User: The target is a bacterial DUF469 family protein: MKKRLRKKKHTGEYKEFGVSFAIKRNTKDKFDTFLDDFLEQAVEANNCYCGGGGKEEKFEGFIELGRLSSQPENALKRIIHWLGYRSDVEKYIFGEIVDAWYGPHDDIDL
The starting antibody Fv has these heavy and light chains: VH: EVQLQQSGPELVKPGASVKMSCKASGYTFKLDWMHWVKQKPGQGLEWIGYIISYNGKAKYNEKFKGKATLTSDKSSSTAYMELSSLASEDSAVYYCARDSDDISMAYWGQGTLVTVSA VL: NIMMTQSPSSLAVSAGEKVTMSCKSSQSLDVSGSGLIPFAWYQQKPGQSPKLLIYWASTRYSGVPDRFTGSGSGTDFTLTISSVQAEDLAVYYCHQEKQGVTFGGGTKLEIK

Structure prediction before any mutation:
């Protein structure tokens, strides 16, 4: 498969990785502040992107960790590290690192 | 190389307060947690809390709430811990330890000995 | 809070022997389907500050000799020293970062 087609289809060296997550907070309060902090400090600071939903105590979604060259496991370690020190996070869990485009994208539960 | 230099030993009376410092050199721009750890003579390690270098927010082990107060001065790369209402059980070595990104507490200060003596 | 329990509390071995020590957490430290575990081992030699040995359960920190091996998952973790040397005289502490910070009580290693 030629380089241009691999890039367009997100295969080979252009394969992208991601991870499902679920987070339970110990409070209903200040969810917007938590979300801003999480997106800025844990996700975007590590050159990742996040989609998902939830409010108050429960937040879940999928994080795009980038290509293999972006070291997706190290990015996930930094995100886990950040979550472990949040006083407003009660529980969290991540799925396996998977292909971000082709899946699988299974739901995960706390 | 990151280095943590702690303030010198303290000999204090019961009921007094003490404030110790931990100065970081070899600074990085990563989000960092400065931890404080207590060790009584011949005993294990006990986590007191951390302060986030960027925003000055702190979290405490419940056991040390009201005993320890963590602050920082970003411009001098120095973290501080104040211990209040000192008693004999507060006699210990107090370490600062820097935790960065995906590496646990890799950098430790030399410790500050606090001795509470009547 | 997550409690960390180390065993044995102390042991003595001859140089060149294999040493194994245990750390157990009160709840699982598994947080990832990829097997990432927020767990570390520290060495504290007499009169010195603690020194990081192993992080993420099994990754050696820079400069740590390969005779030190961390293993385990869930609630059960092991530090192994394949051929103990005289300079390994220390107390070894385990540590979790899944929820705040908790140290184990330590394992004292003596060399006969």
């Amino acid at each position: 498969m030629k380089k241009r087609l691999r890039k367009k289809k997100h295969t080979g060296e252009y394969k992208e990785f991601g991870v499902s997550f679920a987070i339970k907070r110990n409070t209903k309060d200040k969810f917007d502040t938590f979300l801003d902090d999480f997106l800025e400090q844990a996700v975007e600071a590590n050159n990742c992107y996040c989609g998902g939903g939830g409010k108050e105590e429960k937040f879940e979604g999928f994080i795009e960790l980038g290509r293999l060259s972006s070291q997706p496991e190290n990015a996930l370690k930094r995100i886990i590290h950040w979550l472990g020190y949040r006083s407003d996070v009660e529980k969290y869990i991540f799925g396996e690192i998977v292909d971000a485009w082709y899946g699988p994208h299974d739901d995960i539960d706390l | 190389e990151v280095q943590l230099q702690q303030s010198g030993p303290e000999l204090v009376k019961p009921g007094a307060s003490v404030k110790m410092s931990c100065k970081a050199s070899g600074y990085t721009f990563k989000l960092d947690w400065m931890h404080w750890v207590k060790q009584k003579p011949g005993q294990g390690l006990e986590w007191i809390g951390y302060i986030i270098s960027y925003n000055g927010k702190a979290k405490y082990n419940e056991k040390f709430k009201g005993k320890a107060t963590l602050t920082s001065d970003k411009s001098s790369s120095t973290a501080y811990m104040e211990l209040s209402s000192l008693a004999s059980e507060d006699s210990a070595v107090y370490y600062c330890a820097r935790d960065s990104d995906d590496i646990s507490m890799a950098y430790w200060g030399q410790g500050t000995l606090v001795t509470v003596s009547a | 809070n997550i409690m960390m329990t180390q065993s044995p509390s102390s042991l003595a071995v001859s140089a060149g022997e294999k040493v194994t020590m245990s750390c157990k957490s009160s709840q699982s430290l598994d947080v990832s389907g990829s097997g990432l575990i927020p767990f570390a081992w520290y060495q504290q030699k007499p009169g010195q500050s603690p020194k990081l040995l192993i992080y993420w359960a099994s990754t050696r920190y820079s400069g740590v000799p390969d005779r030190f091996t961390g293993s385990g998952s869930g609630t059960d973790f092991t530090l192994t020293i394949s051929s103990v040397q005289a300079e390994d005289l220390a107390v070894y502490y385990c540590h979790q970062e899944k929820q705040g910070v908790t140290f184990g009580g330590g394992t004292k290693l003596e060399i006969k």
Where is the site?

Advisor: It spans the target's helical stretches E40 to N46 and E73 to Y85, plus the strand and loops from S87 to I97. Numbering is sequential along each chain. Antibody residues are always labelled heavy or light, and unlabelled ones are the target's. The structures and binding effects, however plausible, are computed rather than measured.

User: Heavy D101, in CDR-H3, rests against R78 and hydrogen bonds to H81 through its backbone. Would heavy D101->T help or hurt the predicted interaction?

Advisor: Help, and it becomes the baseline. The threonine lies against H81. Heavy W47 reaches Y85, but two hydrogen bonds to Y85 disappear and heavy K59 nears the like-charged R86, so the contacts don't explain the gain.

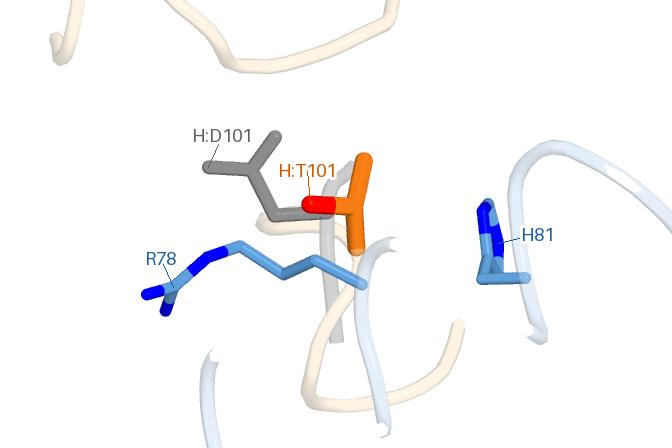
Heavy D101->T near R78 and H81, with the old side chain gray, the new one orange and target residues blue. These views use one predicted model apiece and draw its polar contacts as dashes; only those that persist from model to model count as bonds in the text.

User: Heavy L31 touches A45, heavy T101 touches H81, and light S34 hydrogen bonds to the I97 backbone. Do heavy L31->Y, heavy T101->D and light S34->T improve predicted binding?

Advisor: No, they make it worse. The tyrosine stays on A45, the aspartate only grazes R78, and the threonine trades the I97 bond for contact with F94. Two salt bridges form elsewhere, but light V31 and light G33 lose their backbone bonds to F94, and heavy D102 its salt bridge to R78. Those losses may be the cost.

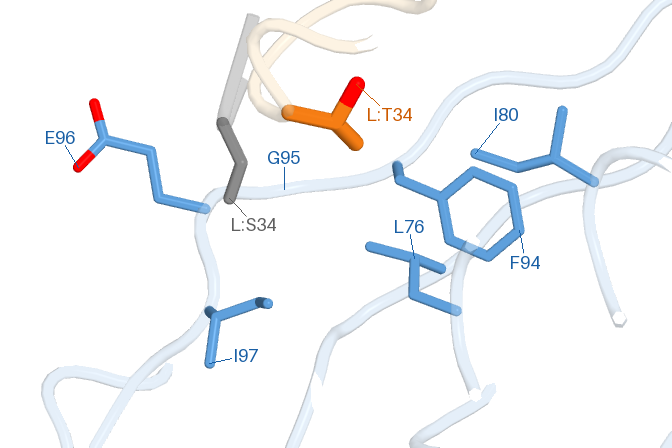
Light S34->T beside F94, G95, E96 and I97.

User: Gain, loss or no change in the prediction from heavy L31->Y alone, at that A45 contact?

Advisor: No change. Tyrosine touches A45 just as leucine does, so the previous loss probably involves the other substitutions.

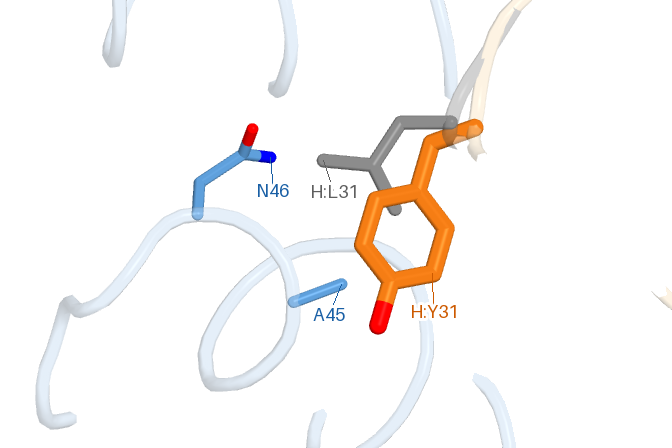
Heavy L31->Y beside A45 and N46.

User: Heavy K57 grazes D37 and Q41, heavy S100 grazes R78, and light P38 grazes I80. Is combining heavy K57->Q, heavy S100->G and light P38->F predicted to improve binding, or is it a liability?

Advisor: It's a serious liability, leaving no reliable pose. Adding glycine and removing proline could loosen the loops, but no single cause can be identified.

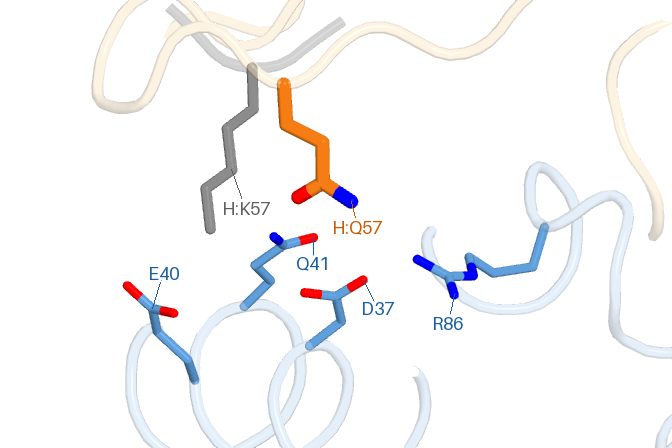
Heavy K57->Q laid onto the baseline pose, near D37, E40, Q41 and R86.

User: Heavy D102 lies against K77 and forms a salt bridge with R78. Light D30 brushes I93, and light L36 nestles among E73, L76, K77 and I80. Does the variant with heavy D102->E, light D30->I and light L36->F show enhanced predicted affinity over the baseline?

Advisor: No, greatly diminished, and its placement is uncertain. Phenylalanine may crowd the leucine's niche, or the longer glutamate may fit poorly. This step can't separate them.

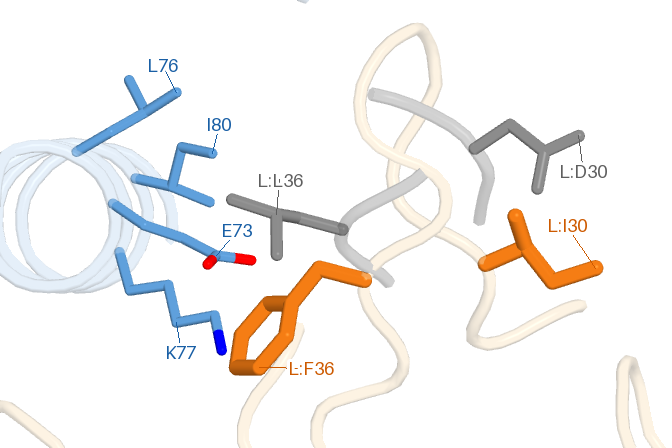
Light L36->F and light D30->I, with E73, L76, K77 and I80.

User: Light K98, in CDR-L3, rests on Y92 and bonds to it through its backbone. What does light K98->R do to the modelled strength of the complex?

Advisor: Nothing notable. Arginine keeps both contacts, presumably because it offers the same backbone and a similarly long side chain.

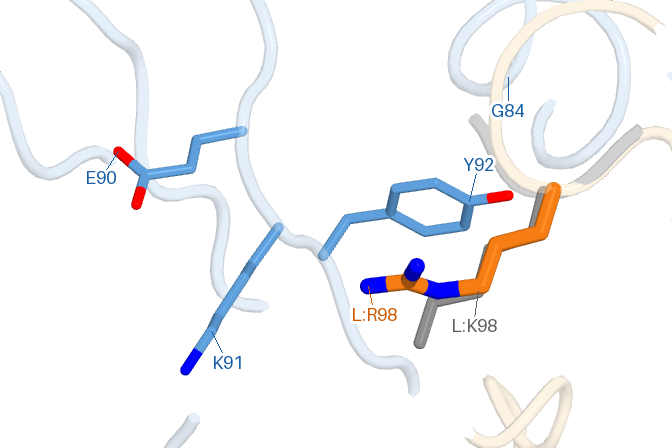
Light K98->R near E90, K91 and Y92.

User: Heavy W33, in CDR-H1, sits against H81, W82 and Y85. Would heavy W33->K help or hurt the predicted interaction?

Advisor: Hurt, badly, and no dependable pose emerges. A flexible, charged lysine probably can't replace a broad ring among three aromatic side chains.

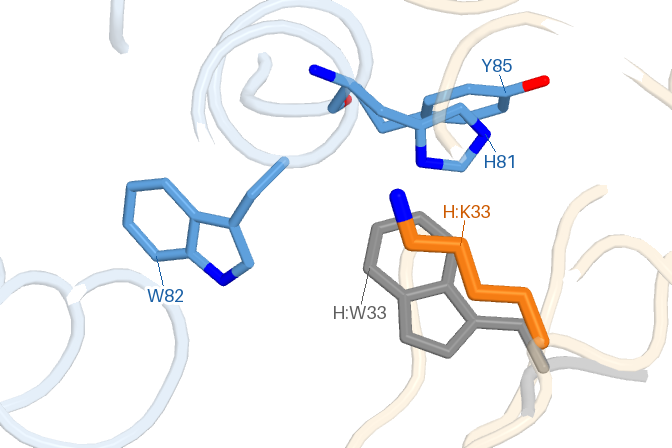
Heavy W33->K laid onto the baseline pose, beside H81, W82 and Y85.

User: With heavy W33 on that cluster, heavy T101 on H81 and light D30 brushing I93, do heavy W33->F, heavy T101->D and light D30->N improve predicted binding?

Advisor: No, they make it worse. Phenylalanine keeps W82 and Y85 but misses H81, and asparagine still brushes I93. The aspartate settles on R78 while heavy D102 loses its salt bridge there. The smaller ring and that lost bridge are both plausible causes.

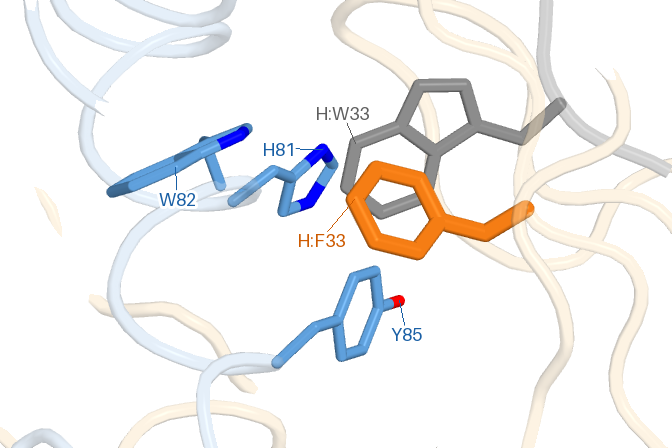
Heavy W33->F beside H81, W82 and Y85.

User: Heavy L31 touches A45, heavy I52 has no steady contact, and light E97 hydrogen bonds to Y85. Predicted gain, loss or no change from heavy L31->Y, heavy I52->F and light E97->Y?

Advisor: Gain, and all three enter the baseline. Heavy Y31 bonds to the Q41 backbone, heavy F52 meets W82, and light Y97 lies against H81. Heavy H35 and heavy Y50 gain hydrogen bonds to Y85, and heavy Y54 gains one to E40. Surrounding the target's aromatic cluster with more rings likely helps, though no one substitution can take the credit.

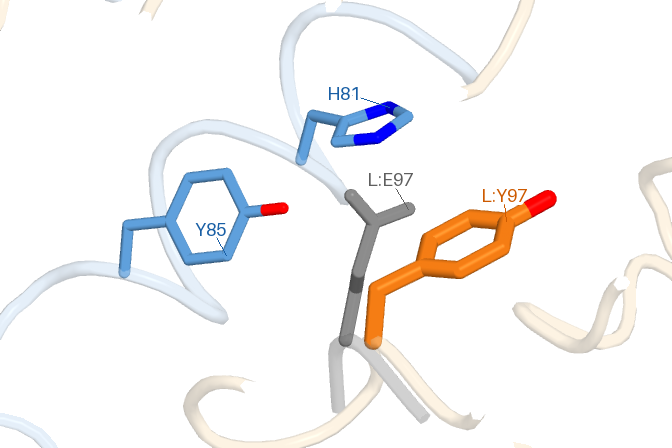
Light E97->Y beside H81 and Y85.

User: Light G33 makes backbone bonds with F94 and G95, light Y61 has no steady contact, and light Q99 skims G84, V89 and E90. Are light G33->L, light Y61->A and light Q99->N expected to improve binding, or are they a liability?

Advisor: Neither; they're neutral. Leucine keeps the F94 bond and exchanges the G95 bond for contact with G95, E96 and I108. Alanine makes no steady contact, asparagine bonds to the V89 backbone, and heavy Y54 loses its E40 bond. The trades seem to cancel.

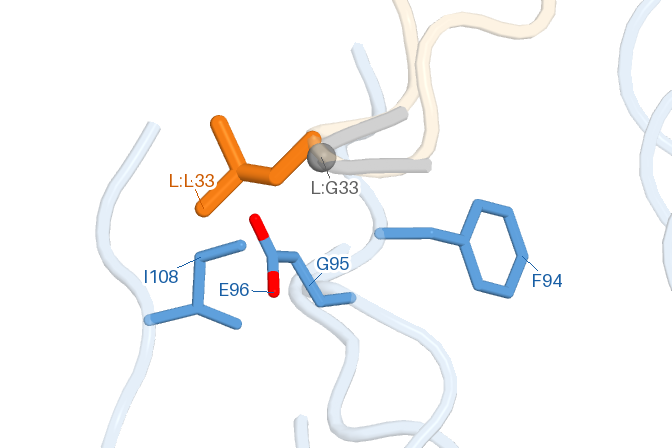
Light G33->L among F94, G95, E96 and I108.

User: Heavy T101 now rests on R78 with a backbone bond to H81. Light G33 pairs with F94 and G95, and light K98 holds Y92. Do heavy T101->D, light G33->L and light K98->R enhance predicted affinity over the baseline?

Advisor: No, it's comparable. Aspartate forms a salt bridge with R78 but drops the H81 bond, leucine repeats its exchange, and arginine keeps only the backbone bond to Y92. Again, gains and losses appear to balance.

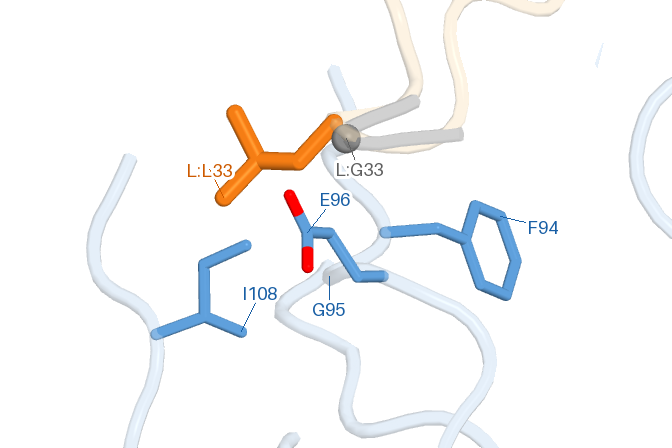
Light G33->L with F94, G95, E96 and I108.

User: Heavy W33 still spans H81, W82 and Y85. What does heavy W33->F alone do to the computed strength of the complex?

Advisor: Weakens it sharply. Phenylalanine reaches only Y85. Heavy D102 leaves K77, and light V31 and light G33 lose their F94 bonds, although light S32 gains one. The smaller ring may let the whole interface shift.

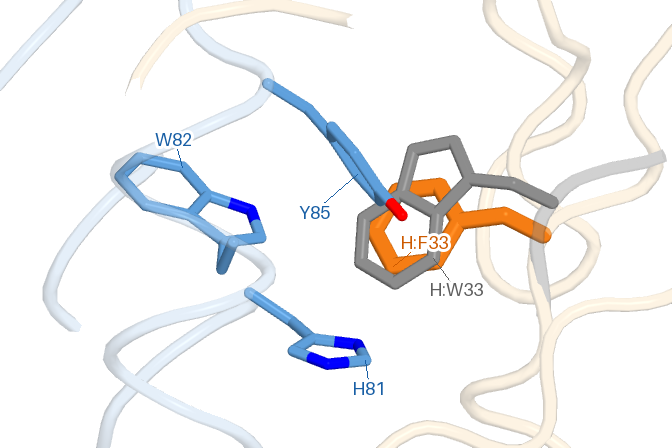
Heavy W33->F with H81, W82 and Y85.

User: Take that same tryptophan, plus light G33 on F94 and G95 and light S34 on I97. Would heavy W33->F, light G33->L and light S34->T help or hurt the predicted interaction?

Advisor: Neither, really. Phenylalanine again touches only Y85, heavy F52 leaves W82, and threonine only skims G95 to I97. But light L33 holds the F94 bond and contacts G95, E96 and I108. The light substitutions apparently offset the smaller ring, perhaps by steadying the strand pairing. The baseline stays.

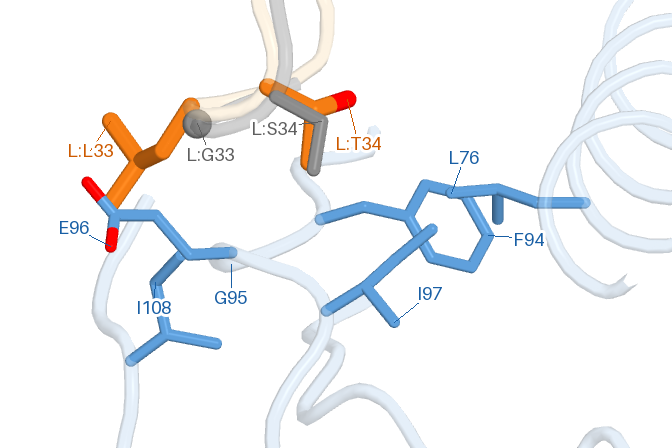
Light G33->L and light S34->T along F94 to I97, with I108.

User: Heavy S104 grazes H81. Light V31 sits against I80 and Y92 with a backbone bond to F94, and light S32 skims L76, F94 and G95. Do heavy S104->Y, light V31->H and light S32->N improve predicted binding?

Advisor: No, they make it far worse, with no trustworthy pose. All three add bulk, and a polar histidine may suit the valine's hydrophobic spot poorly, but the cause isn't isolated.

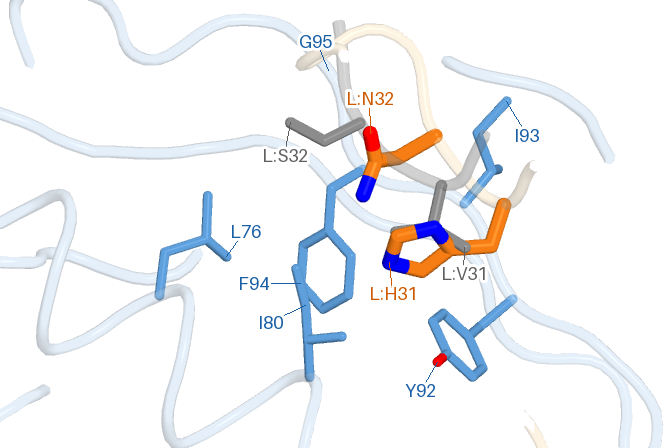
Light V31->H and light S32->N near L76, I80, Y92 and F94.

User: Heavy Y31 holds Q41 and A45, heavy W33 spans the aromatic cluster, and heavy F52 touches W82. Predicted gain, loss or no change from heavy Y31->K, heavy W33->F and heavy F52->K?

Advisor: Loss. Heavy K31 bonds to the A45 backbone and heavy K52 to Q41, while heavy F33 reaches only Y85 and heavy Y54 lets go of E40 and Q41. The new polar bonds probably can't replace the ring contacts, though heavy W33->F alone could account for the drop.

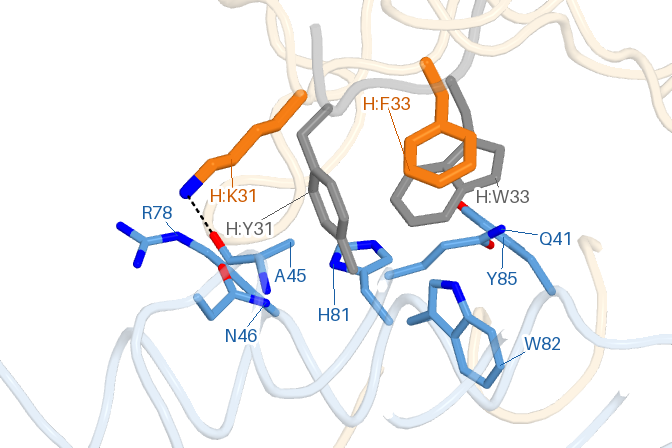
Heavy Y31->K and heavy W33->F near Q41, A45, H81, W82 and Y85.

User: Heavy T101 contacts R78 and H81. Is heavy T101->D alone predicted to improve binding, or is it a liability?

Advisor: Neither; it's neutral. Aspartate only brushes those two residues, while heavy D99 gains packing against H81. Threonine's early advantage seems to depend on its surroundings.

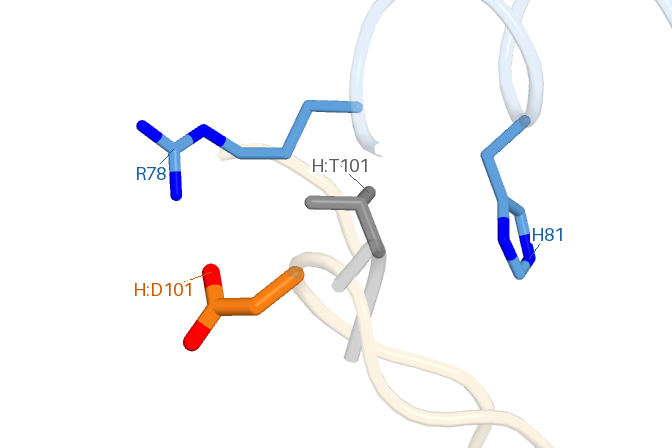
Heavy T101->D beside R78 and H81.

User: Heavy Y31 lies against Q41 and A45 and bonds to the Q41 backbone. Does heavy Y31->L enhance predicted affinity over the baseline?

Advisor: No, it's comparable, even though leucine hardly reaches either residue and heavy F52 loses W82. That suggests the earlier three-way gain owes more to heavy I52->F, light E97->Y or both.

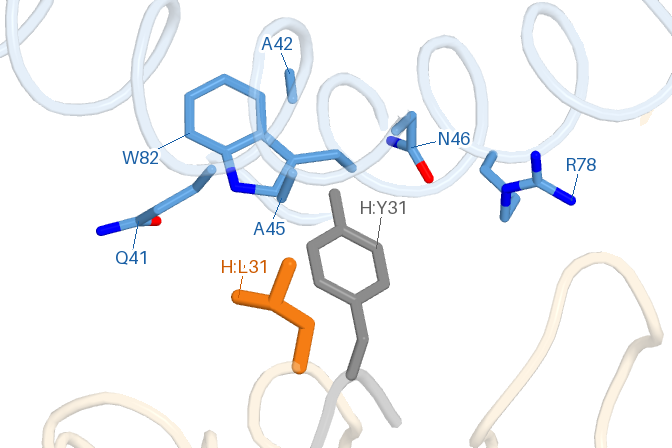
Heavy Y31->L near Q41, A42, A45 and W82.

User: Which design is best overall, and what does this target want?

Advisor: The best carries heavy L31->Y, heavy I52->F, heavy D101->T and light E97->Y. It is predicted to bind far better than the start, with a confidently modelled interface.
Its sequences are: VH: EVQLQQSGPELVKPGASVKMSCKASGYTFKYDWMHWVKQKPGQGLEWIGYIFSYNGKAKYNEKFKGKATLTSDKSSSTAYMELSSLASEDSAVYYCARDSTDISMAYWGQGTLVTVSA VL: NIMMTQSPSSLAVSAGEKVTMSCKSSQSLDVSGSGLIPFAWYQQKPGQSPKLLIYWASTRYSGVPDRFTGSGSGTDFTLTISSVQAEDLAVYYCHQYKQGVTFGGGTKLEIK

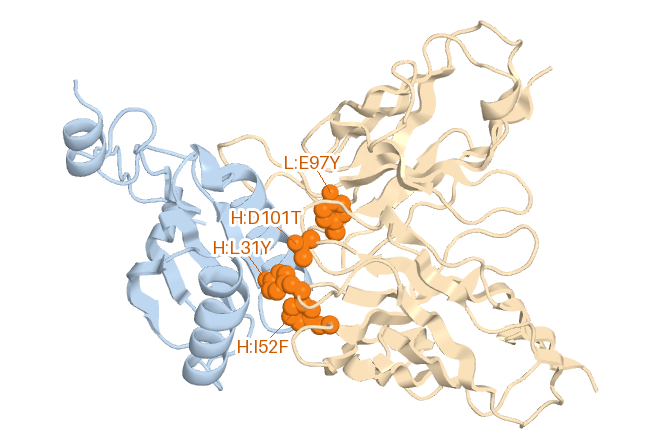
The final complex, with the target pale blue, the antibody pale orange and side chains that differ from the start as orange spheres.

The predictions favor aromatic side chains around H81, W82 and Y85. Tryptophan at heavy 33 has the clearest support, with heavy F52 and light Y97 supported as a pair. Heavy H35, heavy Y50 and heavy D99 supply hydrogen bonds there.

They also favor keeping CDR-L1 paired with the backbone from F94 to I97, with compact hydrophobic residues at light 31 and light 36 against I80, though those two are only varied in combinations. Heavy 31 accepts leucine or tyrosine, light 98 lysine or arginine, and heavy 101 threonine or, in the final setting, aspartate.

Avoid lysine at heavy 33, or phenylalanine there without compensating changes, and be wary of enlarging several close-fitting loop residues together. Extra salt bridges alone are no sign of better predicted binding.